A nanobody against methionine–tRNA ligase

An arginine on a surface loop distinguishes this site on a methionine–tRNA ligase from the PVC group of bacteria. Its side chain offers a binder both a positive charge and a long stalk to lean against. The binder here is a nanobody, and the target sequence may represent just one domain of the enzyme. All structures are computed rather than measured, and whether a swap helps, hurts or leaves binding alone is likewise a computational prediction.

Target: MVTLEEFKKLDLRVATVRSVKDHPNADKLYLLTVDLGDETREIVAGIKPHYRAEELTGKSVIVVCNLEPALIRGVESRGMLLAAKDDRVLGILTLDRDIRPGSRVS

Starting nanobody: QVQLQESGGGLVQAGGSLRLSCAASGTLSDYSSMGWYRQAPGKEREFVATIERSGDTYYADSVKGRFTISRDNAKNTVYLQMNSLKPEDTAVYYCAVDEFFVIHKVYWGQGTQVTVSS

Computed backbone of the complex, before any changes:
Amino acid sequence: MVTLEEFKKLDLRVATVRSVKDHPNADKLYLLTVDLGDETREIVAGIKPHYRAEELTGKSVIVVCNLEPALIRGVESRGMLLAAKDDRVLGILTLDRDIRPGSRVS
Amino acid sequence: QVQLQESGGGLVQAGGSLRLSCAASGTLSDYSSMGWYRQAPGKEREFVATIERSGDTYYADSVKGRFTISRDNAKNTVYLQMNSLKPEDTAVYYCAVDEFFVIHKVYWGQGTQVTVSS
């Protein structure tokens, strides 16, 4: 069981994907530059087999913003993109309406 | 849970060679890769090399042409052949396994010391 207090420890925010690059040291990773309104960040995401770069640019996504930074094959990642996967597809979490980057998610 | 055990470190003269090994216990997913990082005293840990499950290899610029990474998938073991060693290669070398799914996880070994004397 997770309490509401424990859930509230996560800093979940809307971000906009501003650019997508191949990770220099991986087959299956993108390096995303995401806009959080008051800052931009680079995050590493293992979604390359499932998305072309052009379909990601400009997309609203949900980011865990208060994860400890991780060094991923020589590139620092400052957050984690939320996604779901079943047996057939991987889908990134997005919004069904336009909401300003940096908005909190709950 | 994955546990990693490095071996093969030691003291070597500049220009010499060493071969590092790292065995992973537990089951590695299809999304895992195995690799090596290093940390010199007073410096941040840096990427050295990784090998994908596919066999594709990637190297930091500072080691290209001198180091070769390989893996034995049947033994869940990764190797780093280090040739033409230089004093600036002196560091603790860490084996790493990273897995990507919904949550990114990195498993680290305890490290093995490599010392290259001039």

Residues are numbered sequentially along each chain, not by an antibody convention. At the start, the target's Arg73 forms salt bridges with the nanobody's Glu52 and Asp98 and meets its Tyr37, Phe47 and Thr50. CDR2 lies along the target's Asn25–Asp27 loop, while CDR3 covers nonpolar residues including Leu29, Val44 and Ile72. Swaps always refer to the nanobody, and each mutant is built on and compared with the current lead, initially this starting design.

E52A+Y58N, in CDR2, is strongly disfavored by the calculation. Glu52 had paired with Arg73 and hydrogen-bonded to the backbone of the target's Asp27, while Tyr58 rested on the target's Asn25 and Ala26. The mutant has no reliable pose, and either the lost charge or the lost ring could be responsible.

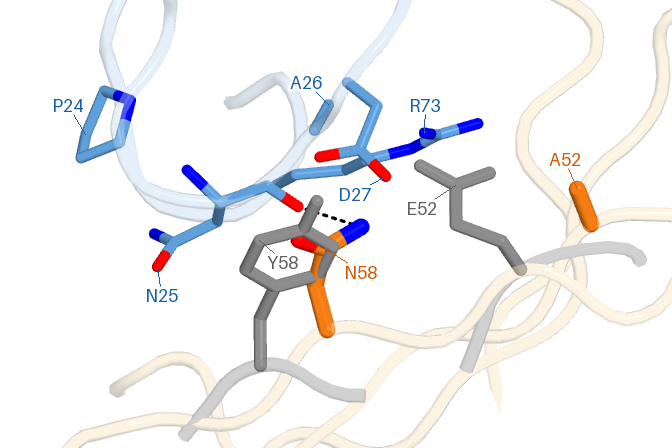
Y58N and E52A near target Asn25, Asp27 and Arg73, with old side chains gray, new ones orange and target residues blue. Only one of the repeated predictions is pictured each time, with dashes for its possible hydrogen bonds; the description keeps to bonds found in a majority of the models.

With F100L in CDR3, the modelled interaction gets weaker. Phe100 spans the target's Leu29, Val44 and Ile72, whereas leucine reaches only Leu29. In this setting the smaller side chain appears to cover too little of the greasy patch.

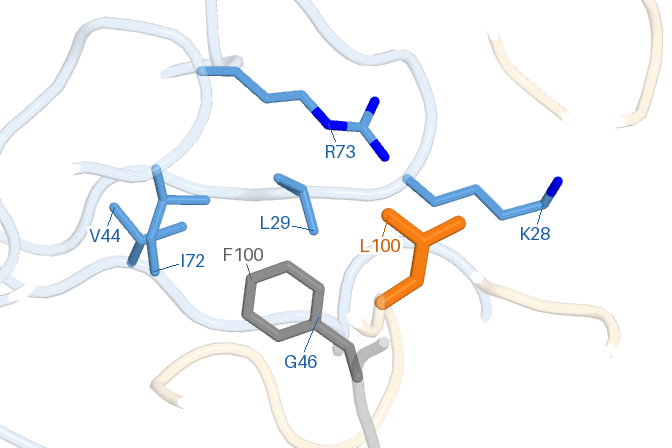
F100L with target Leu29, Val44 and Ile72.

T50N+D98G+H104I is far inferior by the score. Thr50 and Asp98 had flanked Arg73, and His104 had lain against the target's Ile72. No dependable pose emerges. Removing a counter-charge for the arginine is a plausible cause, though the swaps cannot be separated.

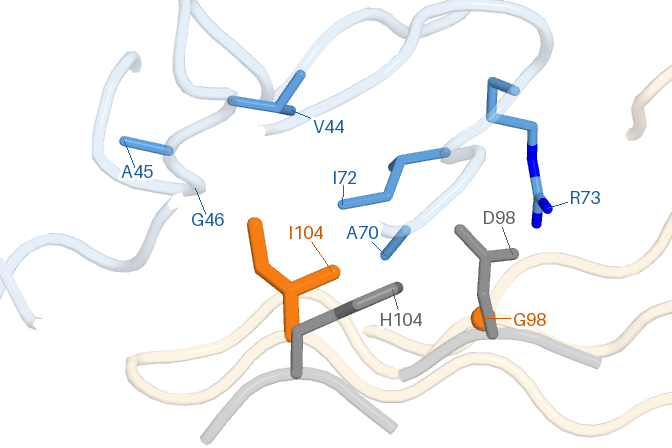
H104I and D98G with target Ile72 and Arg73.

Y58M+D98S+F100M is much less likely to bind, by the model, which cannot place it with confidence. Flexible methionines replace the rings that met the target's Asn25 and Leu29, and serine cannot supply the salt bridge from Asp98 to Arg73.

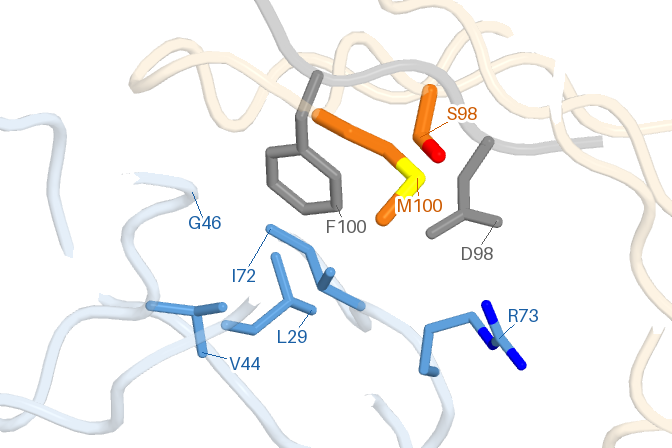
F100M and D98S with target Leu29, Ile72 and Arg73.

S33V+F100K is expected to hurt badly, and its pose is uncertain. Ser33 in CDR1 only grazed Arg73, so a branched valine may crowd that spot. Lysine, meanwhile, puts a charge where Phe100 had nonpolar partners.

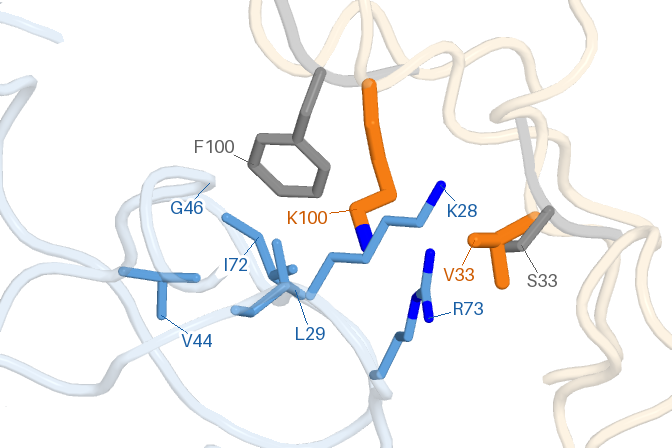
F100K and S33V, laid onto the current lead's pose, with target Leu29, Ile72 and Arg73.

The calculation favors Y31F+S33G, which becomes the current lead. Tyr31 had no stable partner, but Phe31 settles against the target's Lys28, whose hydrocarbon stalk suits a ring. Gly33 brushes Arg73 just as serine did, and Phe100 loses touch with the target's Val44. The benefit could come from the new packing, the freer glycine backbone, or both.

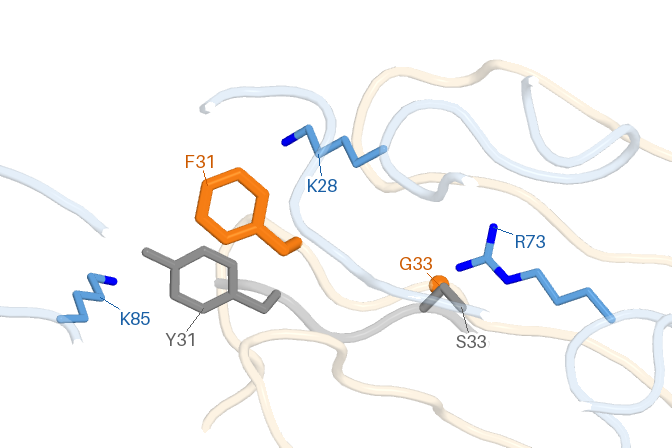
Y31F and S33G with target Lys28 and Arg73.

F31A+D98E+F101R is inferior by the score. Ala31 gives up the contact with Lys28. Arg101 leaves the target's Lys85, where Phe101 had rested, perhaps because like charges repel, and only skims the target's Gly46. Glu98 keeps the bridge to Arg73, but preserving it is not enough here.

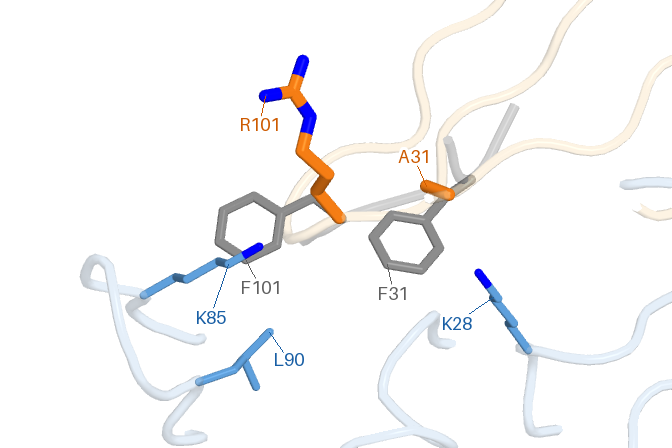
F101R and F31A with target Lys28 and Lys85.

F101L leaves the modelled interaction about the same, and the current lead stays. Leucine trades the contact with Lys85 for glancing ones with the target's Gly46 and Leu90, suggesting that a ring is not essential here.

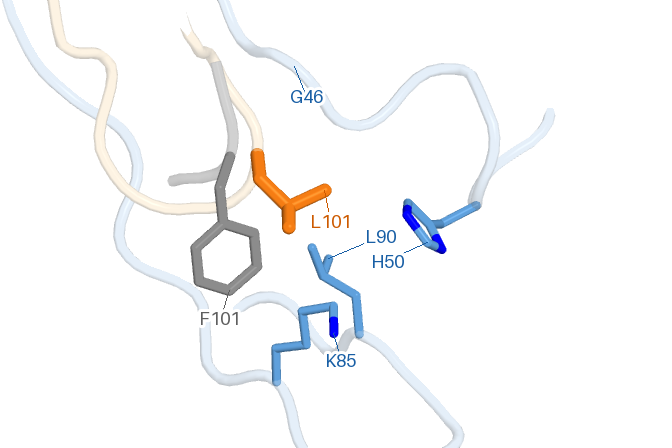
F101L with target Gly46, Lys85 and Leu90.

For Y58F+D98M, the predicted interaction becomes far weaker, with no trustworthy pose. Phenylalanine lacks the hydroxyl with which Tyr58, in the current lead, hydrogen-bonds to the target's Asp27. Methionine removes a negative charge beside Arg73. This pair alone does not reveal which matters more.

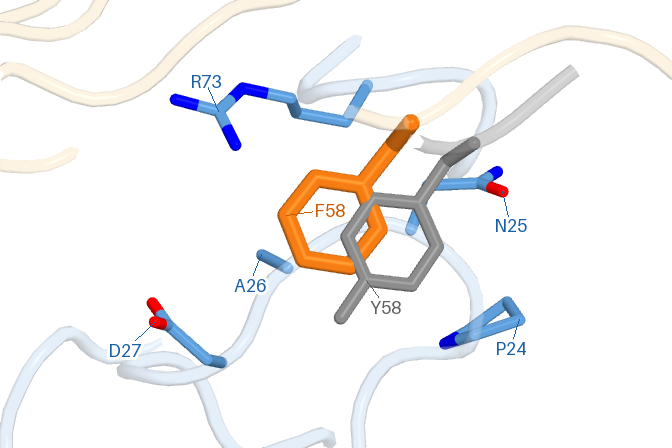
Y58F with target Asn25, Asp27 and Arg73.

Y58F+D98E+V102I is disfavored by the calculation. Phe58 lies along the target from Pro24 to Asp27, Glu98 still pairs with Arg73, and Ile102 meets the target's Ala83 as valine did. However, the framework residues Tyr37 and Phe47 lose their contacts with the target's Leu71 and Gly74, respectively. The longer acid may shift the fit around the arginine.

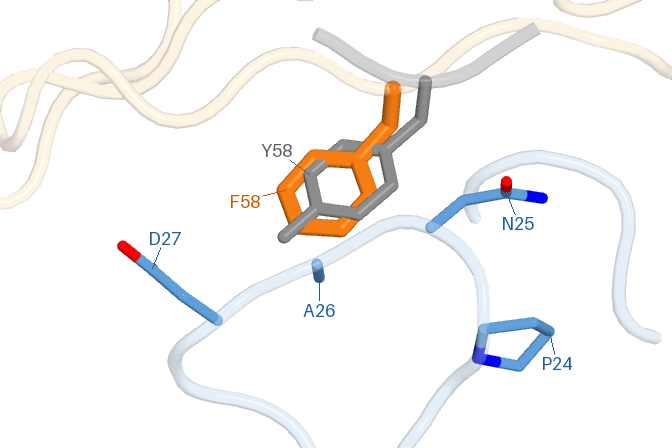
Y58F with target Pro24, Asn25, Ala26 and Asp27.

S32Y+F100L+V106Q is superior by the score and takes over as the current lead. Neither Ser32 nor Val106 had a lasting contact. Tyr32 now hydrogen-bonds to the target backbone at Asp27 and Lys28 and nestles against Lys28, Leu29 and Arg73, while Gln106 bonds to the backbone of the target's Leu71. Leu100 moves to the target's Lys28 and Gly46. The nanobody's Asp30 gains a salt bridge to Lys85, though Phe31 leaves Lys28. Since F100L was unfavorable alone, the tyrosine may be compensating by covering Leu29, but no single swap can take the credit.

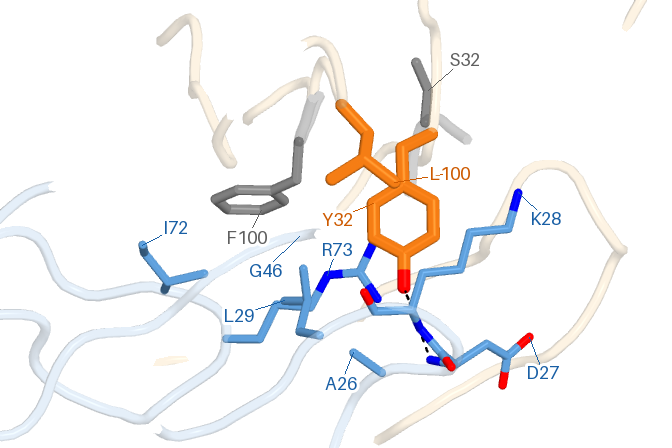
S32Y and F100L with target Asp27, Lys28, Leu29 and Arg73.

Y58H+D98L+V102L is expected to hurt severely. His58 reproduces the tyrosine's contacts, hydrogen bond included, and Leu102 loses only a faint touch on Lys85. Leu98 lies against the target's Ile72 and offers Arg73 no charge, making the missing salt bridge the likeliest explanation.

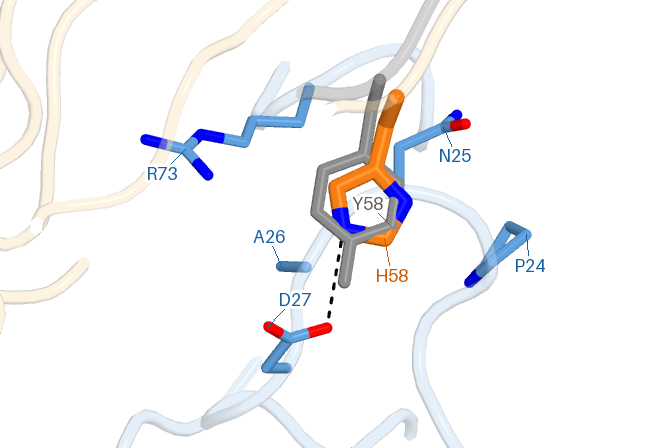
Y58H with target Asn25, Ala26 and Asp27.

G33L alone makes the nanobody much less likely to bind, by the model, and no convincing pose remains. Glycine had only a marginal contact with Arg73, so the likely problem is lack of room for leucine. A position can matter while touching very little.

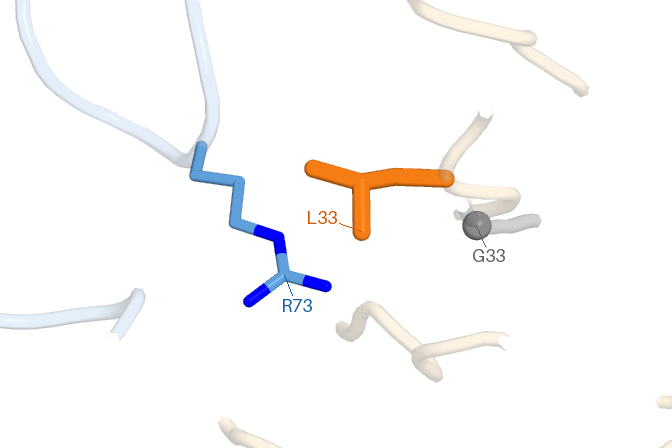
G33L with target Arg73.

The calculation heavily disfavors G33E+E52R+H104V and finds no secure placement for it. Glutamate adds bulk at position 33, Arg52 turns an attraction to the target's Arg73 into a potential repulsion, and valine shortens a side chain that reached the target's Leu29 and Ile72.

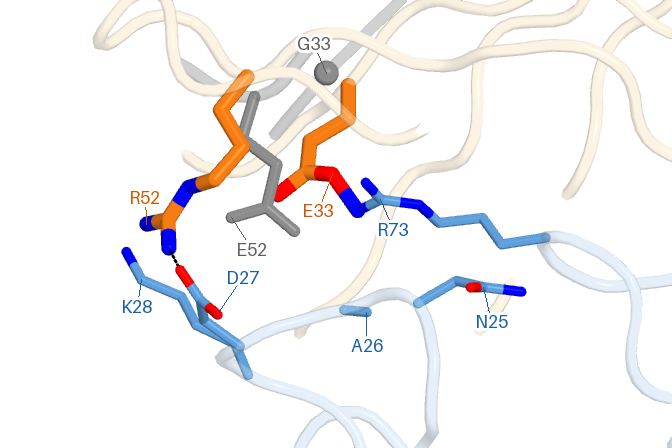
E52R and G33E with target Asp27 and Arg73.

G33F+T50M scores as far inferior, again without a reliable pose. Both swaps enlarge residues next to Arg73, which Gly33 skimmed and Thr50 leaned on, so crowding is a reasonable inference.

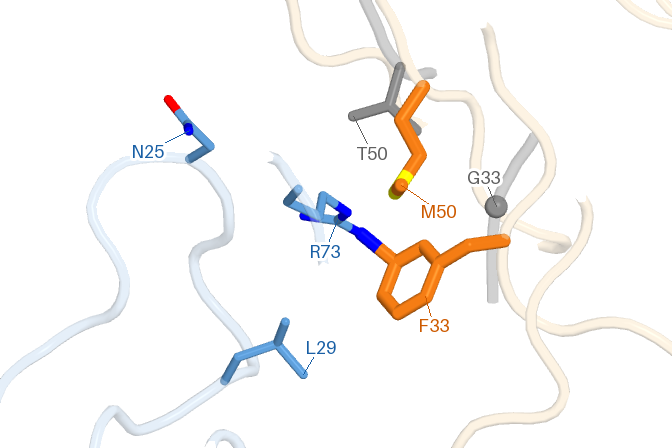
T50M and G33F with target Leu29 and Arg73.

Y32R+Y59G weakens the modelled interaction. Arg32 forfeits the tyrosine's backbone hydrogen bonds and packing, and brings a positive charge near the target's Lys28 and Lys85. Position 59 in CDR2 only grazes the target's Asn25 before and after, so the contacts point mainly to position 32.

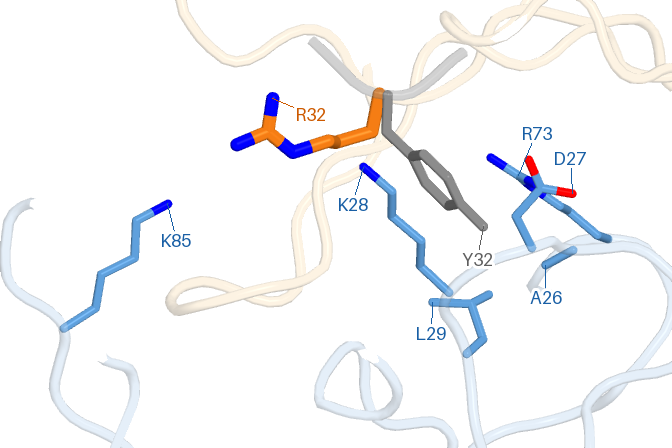
Y32R with target Lys28, Leu29 and Lys85.

Y58F on its own is favored by the calculation and becomes the current lead. The ring stays on the target's Asn25 and Ala26 and now lies against Asp27 instead of hydrogen-bonding to it. The contacts do not clearly explain the gain, although burying a hydroxyl may cost more than its bond repays. The result, albeit on a newer background, casts suspicion on the swaps that accompanied Y58F earlier.

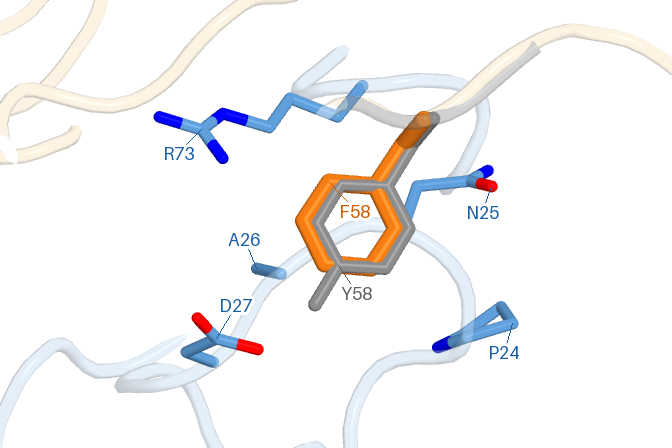
Y58F with target Asn25, Ala26 and Asp27.

The best design overall carries Y31F+S32Y+S33G+Y58F+F100L+V106Q. It is far superior to the start by the score, and its predicted interface is confident.

Final nanobody: QVQLQESGGGLVQAGGSLRLSCAASGTLSDFYGMGWYRQAPGKEREFVATIERSGDTFYADSVKGRFTISRDNAKNTVYLQMNSLKPEDTAVYYCAVDELFVIHKQYWGQGTQVTVSS

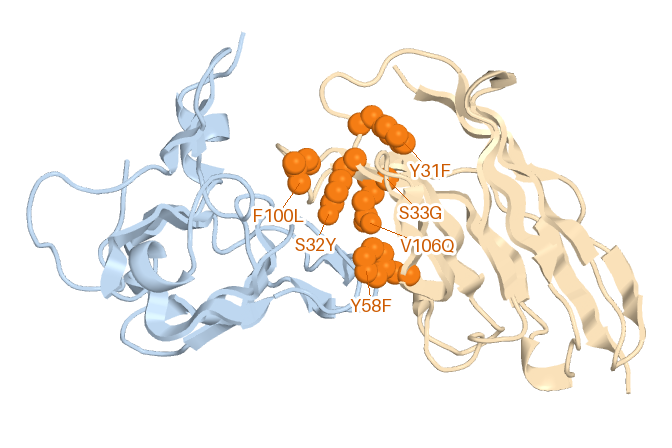
The final complex, with the target pale blue, the nanobody pale orange and side chains that differ from the start as orange spheres.

The predictions favor a binder that surrounds the target's Arg73 with negative charge without crowding it. In this nanobody that means Glu52 and Asp98, with Tyr37, Phe47 and Thr50 alongside and a tiny residue at position 33. Every mutant that leaves either position without an acid fares much worse, although always in company with other swaps.

Along the target's Asn25–Leu29 loop, the models prefer rings: phenylalanine at 58 for packing, and tyrosine at 32 for both packing and backbone hydrogen bonds. CDR3 supplies mostly nonpolar cover. In the final model Leu100 meets the target's Lys28 and Gly46, Phe101 the stretch from Ala83 to Lys85 plus Leu90, and Ile103 the patch of Leu29, Val44 and Ile72. His104 hydrogen-bonds to the target's Ser77 and Gly79 backbone, while Asp30 and Gln106 add polar links to Lys85 and the Leu71 backbone. The calculations argue against bulk at 33, an uncharged residue at 98, and positive charges at 32, 52, 100 or 101, close to the target's own arginine and lysines.